# Fitting a minibinder to a Rhodopseudomonas DUF1488 protein

A surface that mixes charged side chains, exposed backbone and nonpolar patches poses a chemical problem: a binder must cover the greasy parts without stranding polar groups away from water. The target here, a DUF1488 domain-containing protein from Rhodopseudomonas, presents such a site. All structures and binding effects below, however plausible, are predictions rather than measurements.

Target sequence: MALTSGKFRSYDCDRSVVLFSMMDDDTEIDCAVSTTAMDALEGAARTPANQREPQFMRLRASIEALAAQKFLKSELEGHPAGIILRSIDVRK

Starting design, a 93-residue helical minibinder: SKELLRILKRFYPRFLKRLNEAKGNEEEVRYEYISFSEQVINSFAFYGLSEEIKKYLKAFKKALFSLKNGKDFSEEEFFELFERLLRVVEKEQ

A model of the two together, with the target as the first chain:
């Protein structure tokens, strides 16, 4: 039911996301978080490409909580289906 | 892509509605263009990219950069860009 932490995978500059995974029991769920969403979460104006993994690690708890919320709502996309966190998902 | 095309087509009318509601407020209009550009680019996270799609995503990223830095922005060119992207996505499905 609840997702647990998975792995950081990569920064994907073509799609402007950081790719990571979460676990639904033994099932690995593909996740992506917008670089714009990460910048908004920590109030950054601009983050260099080589800082995207450290940025994700700093924000990991917040990012994973948001991904779990979308998973509970069954808001999945893609093939295979995964979770994409966009700036709208981090706004109140 | 049939799912991807469906997703992009769903985002577009919502964007147009929000853009119209933001009319007359320069900062809200700019925000809506930034938000839509991000939605488009990020939607490709779990799909393979052809070289043609990569070209359009680069153009969207350039538009997003210009919007965030307060540079000149052509609404006409932006809508044309999105239309062409949709045609490529539809063609490749």
């Amino acid at each position: 039911m609840a997702l647990t932490s998975g792995k950081f995978r990569s920064y994907d500059c073509d799609r402007s996301v950081v790719l990571f995974s979460m676990m639904d029991d033994d099932t690995e769920i593909d996740c992506a978080v917008s670089t714009t969403a990460m910048d908004a979460l920590e109030g950054a104006a601009r983050t260099p490409a080589n800082q995207r993994e450290p940025q994700f690690m700093r924000l990991r708890a917040s990012i994973e909580a948001l991904a779990a919320q979308k998973f509970l709502k069954s808001e999945l996309e893609g093939h295979p289906a995964g979770i994409i966190l966009r700036s709208i998902d981090v706004r109140k | 892509s049939k799912e991807l095309l469906r997703i992009l087509k769903r985002f577009y009318p919502r964007f147009l509605k929000r853009l119209n509601e933001a009319k007359g407020n320069e900062e809200e209009v700019r925000y809506e263009y930034i938000s839509f550009s991000e939605q488009v680019i990020n939607s490709f996270a779990f799909y393979g990219l052809s070289e043609e799609i990569k070209k359009y995503l680069k153009a969207f990223k350039k538009a997003l950069f210009s919007l965030k830095n307060g540079k000149d922005f052509s609404e006409e060119e932006f809508f044309e860009l999105f239309e062409r992207l949709l045609r490529v996505v539809e063609k490749e499905q």

Each trial changes the parent, meaning the best design so far, and its changes carry forward only if the variant becomes the new parent. Target residues are marked as such; all others belong to the binder.

## Trial 1: A45M/F65W

Q: Loop residue A45 rests against target I84, while F65 in helix 3 has no lasting contact. Is A45M/F65W predicted to bind more tightly or more loosely than the parent?

A: Far more loosely, with no reliable bound arrangement. Methionine may be too large for the space, though the tryptophan could also contribute.

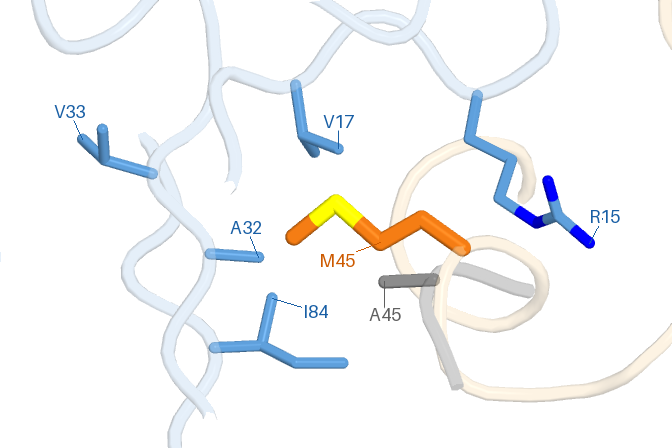
A45M laid onto the parent's pose, with the old side chain gray, the new one orange, and target R15, V17, A32, V33 and I84 blue. In every panel, a dashed line is a polar contact in that particular model; a bond that most other predictions lack is treated as absent in the text.

## Trial 2: Y31D/S43W

Q: In helix 2, Y31 hydrogen-bonds to target R91 and S43 to target R86. Does Y31D/S43W damage the interface?

A: Yes, predicted binding suffers greatly, and the binder cannot be placed with confidence. Tryptophan may crowd a spot suited to a small hydroxyl, but neither change is tested alone.

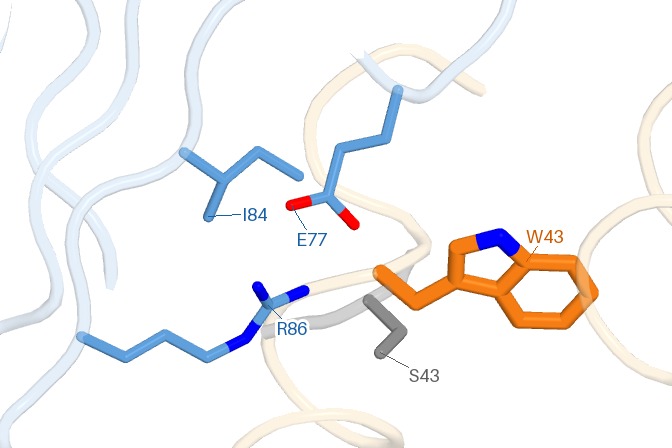
S43W beside target E77, I84 and R86.

## Trial 3: N42T/K68M

Q: N42 in helix 2 touches target V17 and hydrogen-bonds to target S34 and the backbone of target R15 and S16. K68 in helix 3 grazes target T36. Does N42T/K68M give better predicted affinity?

A: Yes, and this becomes the parent. T42 stays against target V17 and hydrogen-bonds to target R86, which E38 now also touches; M68 has no steady partner. Threonine's methyl and hydroxyl may suit this mixed surface, although the gain belongs to the pair.

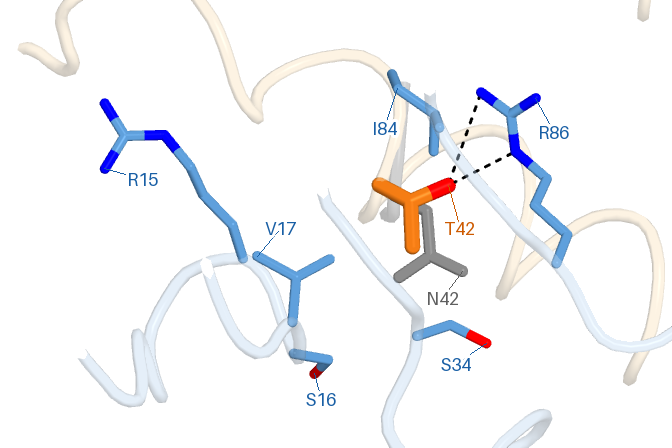
N42T among target R15, S16, V17, S34, I84 and R86.

## Trial 4: Y47A/F82M

Q: Loop residue Y47 lies against target G78 and H79, and its backbone hydrogen-bonds to target R15. F82 in helix 4 has no regular contact. Does Y47A/F82M cost any binding?

A: No, it gains predicted binding and becomes the parent. A47 keeps only the backbone bond, M82 stays off the target, and T42 now meets target S34. The tyrosine ring seems dispensable, and removing it may let the binder settle better.

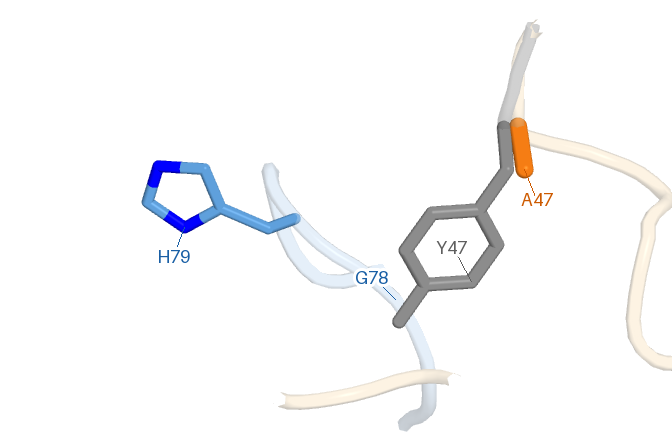
Y47A near target G78 and H79.

## Trial 5: A45W/A47Y

Q: In the loop, A45 touches target V17 and I84, and A47's backbone bonds to target R15. True or false: A45W/A47Y strengthens predicted binding.

A: False; modelled binding gets much weaker. W45 reaches target L19, C31, A32 and I84, Y47 only brushes the surface, and S43 loses its bond to target R86. The large indole may win its contacts by displacing its neighbours.

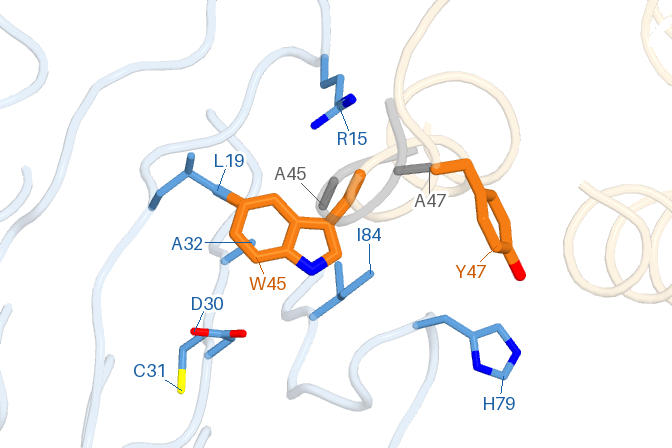
A45W/A47Y with target R15, L19, C31, A32, H79 and I84.

## Trial 6: F44A/A47D

Q: F44, ending helix 2, and loop residue A47 both hydrogen-bond to target R15 through their backbones. How does F44A/A47D change binding?

A: It erodes predicted binding severely. The binder shifts, and neither position keeps its bond. Side chains can govern backbone contacts indirectly, so either change may have disturbed the shape of this turn.

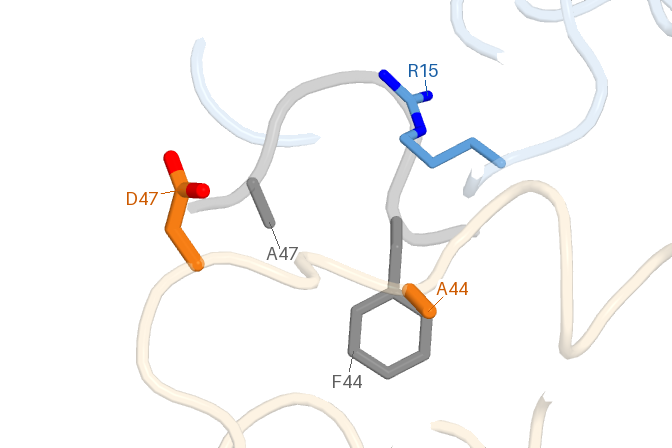
F44A/A47D around target R15.

## Trial 7: S43D/K54F

Q: S43 in helix 2 hydrogen-bonds to target R86, and K54 in helix 3 skims target D14. Is S43D/K54F expected to bind more tightly or more loosely?

A: Much more loosely. D43 forms a salt bridge with target R86 but sits near target E77, while F54 leans on target D14. Repulsion between acids may outweigh the bridge, and losing a positive charge beside target D14 could add to the cost.

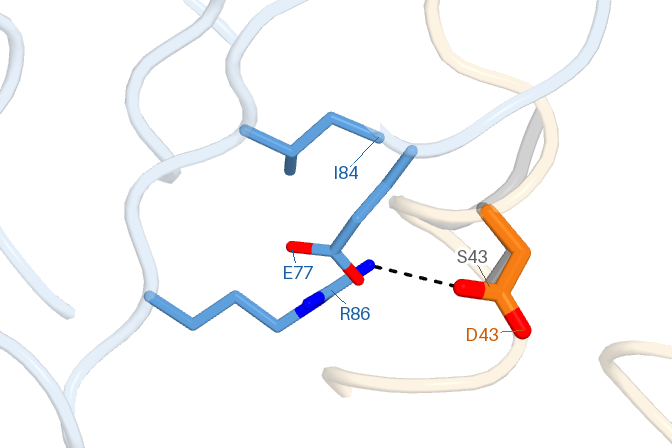
S43D with target E77, I84 and R86.

## Trial 8: A45Q/K61A

Q: Loop residue A45 contacts target V17 and I84, and K61 in helix 3 hydrogen-bonds to the backbone of target C13. Does A45Q/K61A harm the interface?

A: Yes, computed binding suffers badly. The binder moves, Q45 merely grazes target R15 and H79, and A61 has no partner. Glutamine is probably too long and polar for alanine's niche, though the lost lysine bond may matter too.

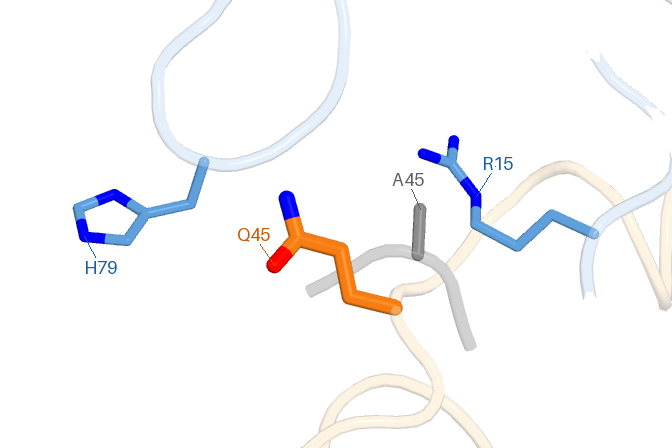
A45Q near target R15 and H79, with the parent laid onto the new pose.

## Trial 9: I7D/L49I

Q: I7 in helix 1 touches target E77, and loop residue L49 touches target R15. Does I7D/L49I improve predicted affinity?

A: Yes, and it becomes the parent. D7 hydrogen-bonds to the backbone of target G78, I49 covers target D14 and R15, and F46 gains target L19. These contacts may together explain the gain. D7 also lies near target E77, so a nearby like charge is not always prohibitive.

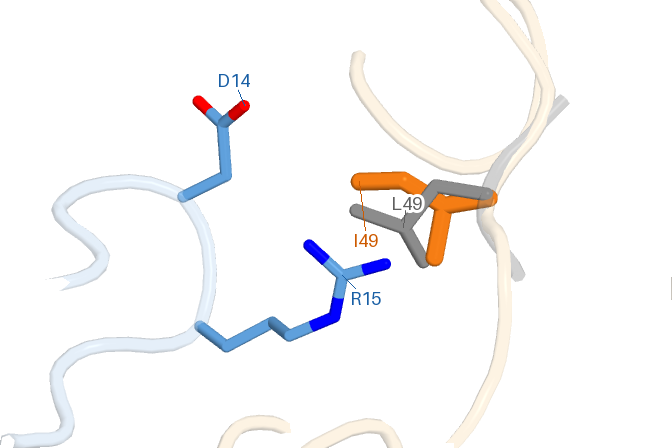
L49I beside target D14 and R15.

## Trial 10: Y31L/G48P

Q: Y31 in helix 2 rests on target R91, and loop residue G48 brushes target R15. Does Y31L/G48P cost anything in binding?

A: No, predicted binding holds, and the parent stays. L31 loses the arginine contact, which therefore seems to contribute little. P48 still brushes target R15, and the loop apparently tolerates its rigidity.

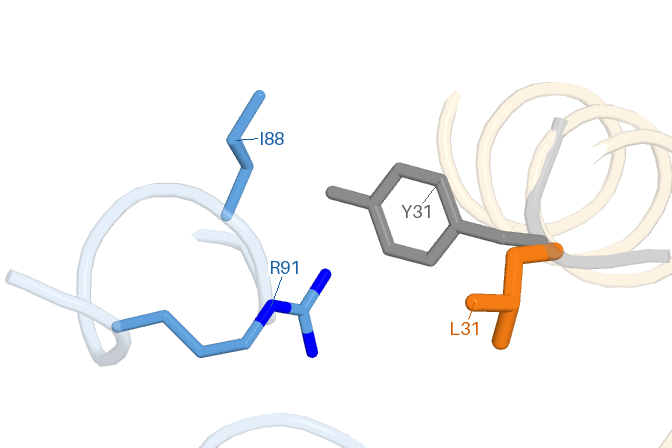
Y31L near target I88 and R91.

## Trial 11: S1V/F46H

Q: S1, at the chain's start, has no stable contact. Loop residue F46 nestles among target L19, D30, C31, A32, G82, I83 and I84. True or false: S1V/F46H strengthens binding.

A: False; predicted binding is far weaker, and no dependable complex emerges. The likelier cause is histidine, whose smaller, polar ring would suit this largely nonpolar pocket poorly.

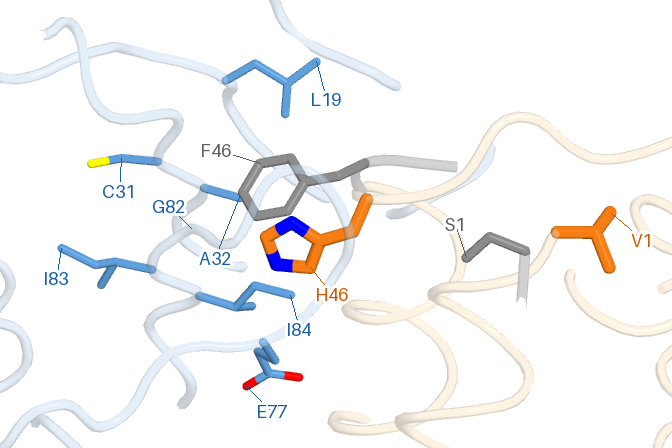
S1V/F46H laid onto the parent's pose, with target L19, C31, A32, G82, I83 and I84.

## Trial 12: Y31V/L64Y

Q: Y31 in helix 2 contacts target R91, while L64 in helix 3 just reaches target T36. What does Y31V/L64Y do to binding?

A: It leaves predicted binding about as is. V31 gives up its contact, and Y64 hydrogen-bonds to target T36. The effects may cancel, or both may be small, since a new hydrogen bond often just replaces one to water.

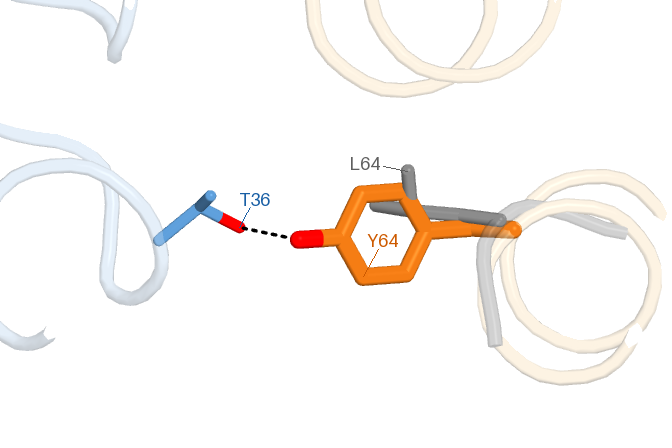
L64Y beside target T36.

## Trial 13: L64H/F79V

Q: L64 in helix 3 grazes target T36, and F79 in helix 4 has no persistent contact. Is L64H/F79V predicted to bind more tightly or more loosely?

A: Neither; it fares about as well. H64 likewise grazes target T36 and V79 stays unengaged, suggesting that neither position carries much of the interface.

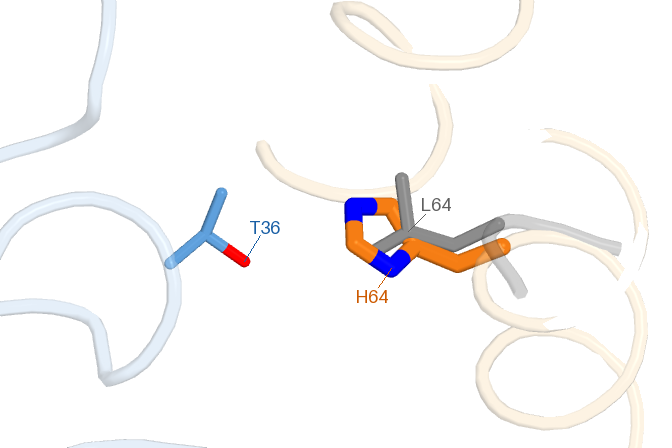
L64H beside target T36.

## Trial 14: E3F/F65R

Q: E3 in helix 1 lies against target H79, and F65 in helix 3 skims target R46. Does E3F/F65R damage the interface?

A: No, modelled binding holds. F3 keeps the histidine contact, while R65 brings a like charge near target R46. Flexible arginines at the rim may have enough water around them to soften the repulsion.

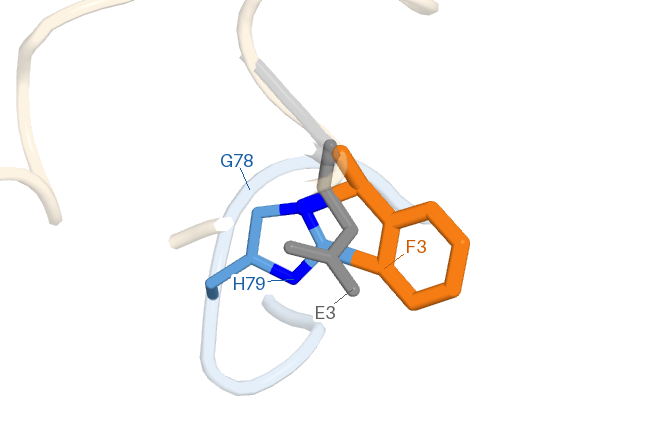
E3F near target G78 and H79.

## Trial 15: F46L/F65I

Q: Loop residue F46 fills the pocket around target L19, A32 and I84, and F65 in helix 3 brushes target R46. Does F46L/F65I give better affinity?

A: No, predicted affinity is poorer. L46 retains only target D30, G82 and I84, and I65 has no steady contact. Leucine is nonpolar too, so the pocket probably rewards the size and shape of the ring as well.

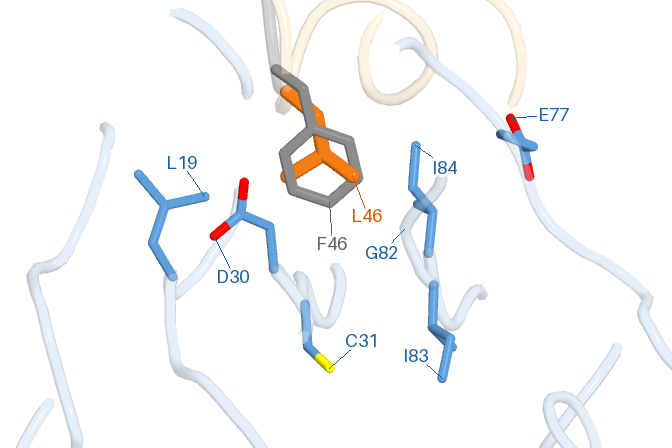
F46L among target L19, D30, C31, G82, I83 and I84.

## Trial 16: A45V/I49F

Q: In the loop, A45 touches target V17, and I49 touches target D14 and R15. Does A45V/I49F carry a cost in binding?

A: Yes, a large predicted loss. V45 adds target R15, A32 and I84, and F49 keeps its predecessor's partners. However, T42, S43 and F46 lose target S34, R86 and L19, respectively. Even valine may prop the interface open, though the bulkier F49 could share the blame.

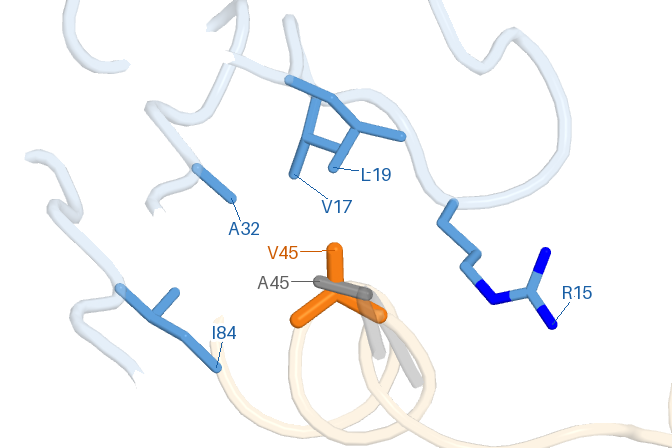
A45V among target R15, V17, L19, A32 and I84.

## Trial 17: Q39R/K61R

Q: Q39 in helix 2 leans on target R86, and K61 in helix 3 bonds to the backbone of target C13. True or false: Q39R/K61R strengthens binding.

A: False; predicted binding is essentially unchanged. R61 bonds to the backbone of target C13 and D14, while R39 sits against the like-charged target R86. The added bond and the repulsion may offset each other.

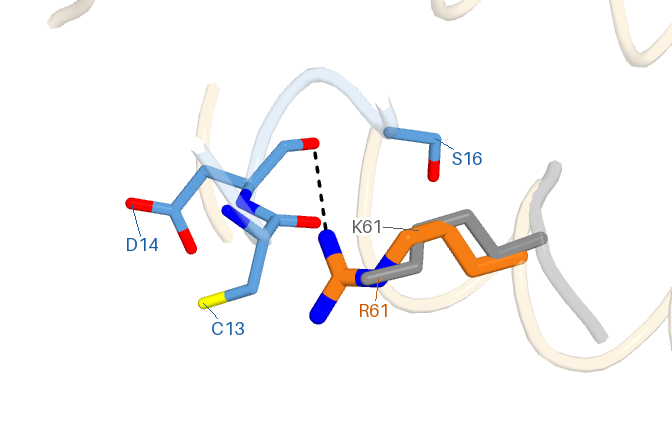
K61R with target C13, D14 and S16.

## The resulting design

The best design comes from trial 9 and carries I7D/N42T/Y47A/L49I/K68M/F82M. It is predicted to bind far better than the start, with a confidently modelled interface.

Final sequence: SKELLRDLKRFYPRFLKRLNEAKGNEEEVRYEYISFSEQVITSFAFAGISEEIKKYLKAFKKALFSLMNGKDFSEEEFFELMERLLRVVEKEQ

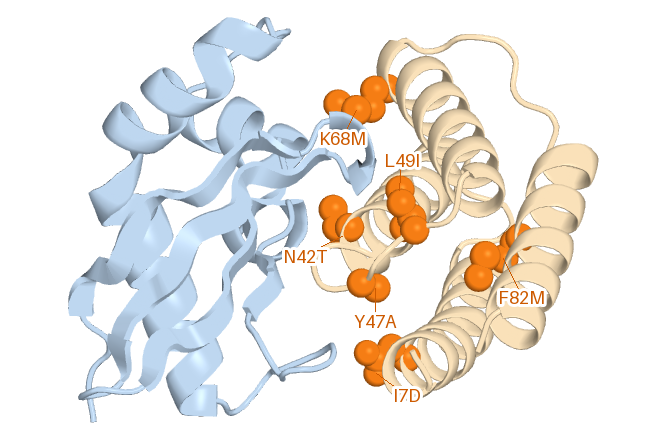
The final complex, with the target pale blue, the binder pale orange and side chains that differ from the start as orange spheres.

## What this target wants

The predictions favor an interface built on the end of helix 2 and the following loop, although paired changes make each position's role an inference. They favor phenylalanine at 46, filling the pocket around target L19, A32 and I84, with a small alanine beside it at 45. F44 and A47 offer backbone hydrogen bonds to target R15, which the nonpolar I41 and I49 also touch.

Small hydroxyl side chains at 42 and 43 appear to suit target R86. Around them, E38 hydrogen-bonds to target S34 and S87, K54 pairs with target D14, and lysine or arginine at 61 reaches the backbone of target C13. Positions 3, 31, 64 and 65 each accept at least one replacement with little predicted effect.

The predictions argue against enlarging 45, putting a smaller or more polar residue at 46, placing bulk or an acid at 43, and disturbing the turn around target R15. Extra contacts are no guarantee of better predicted binding, especially when they displace those of neighbouring residues.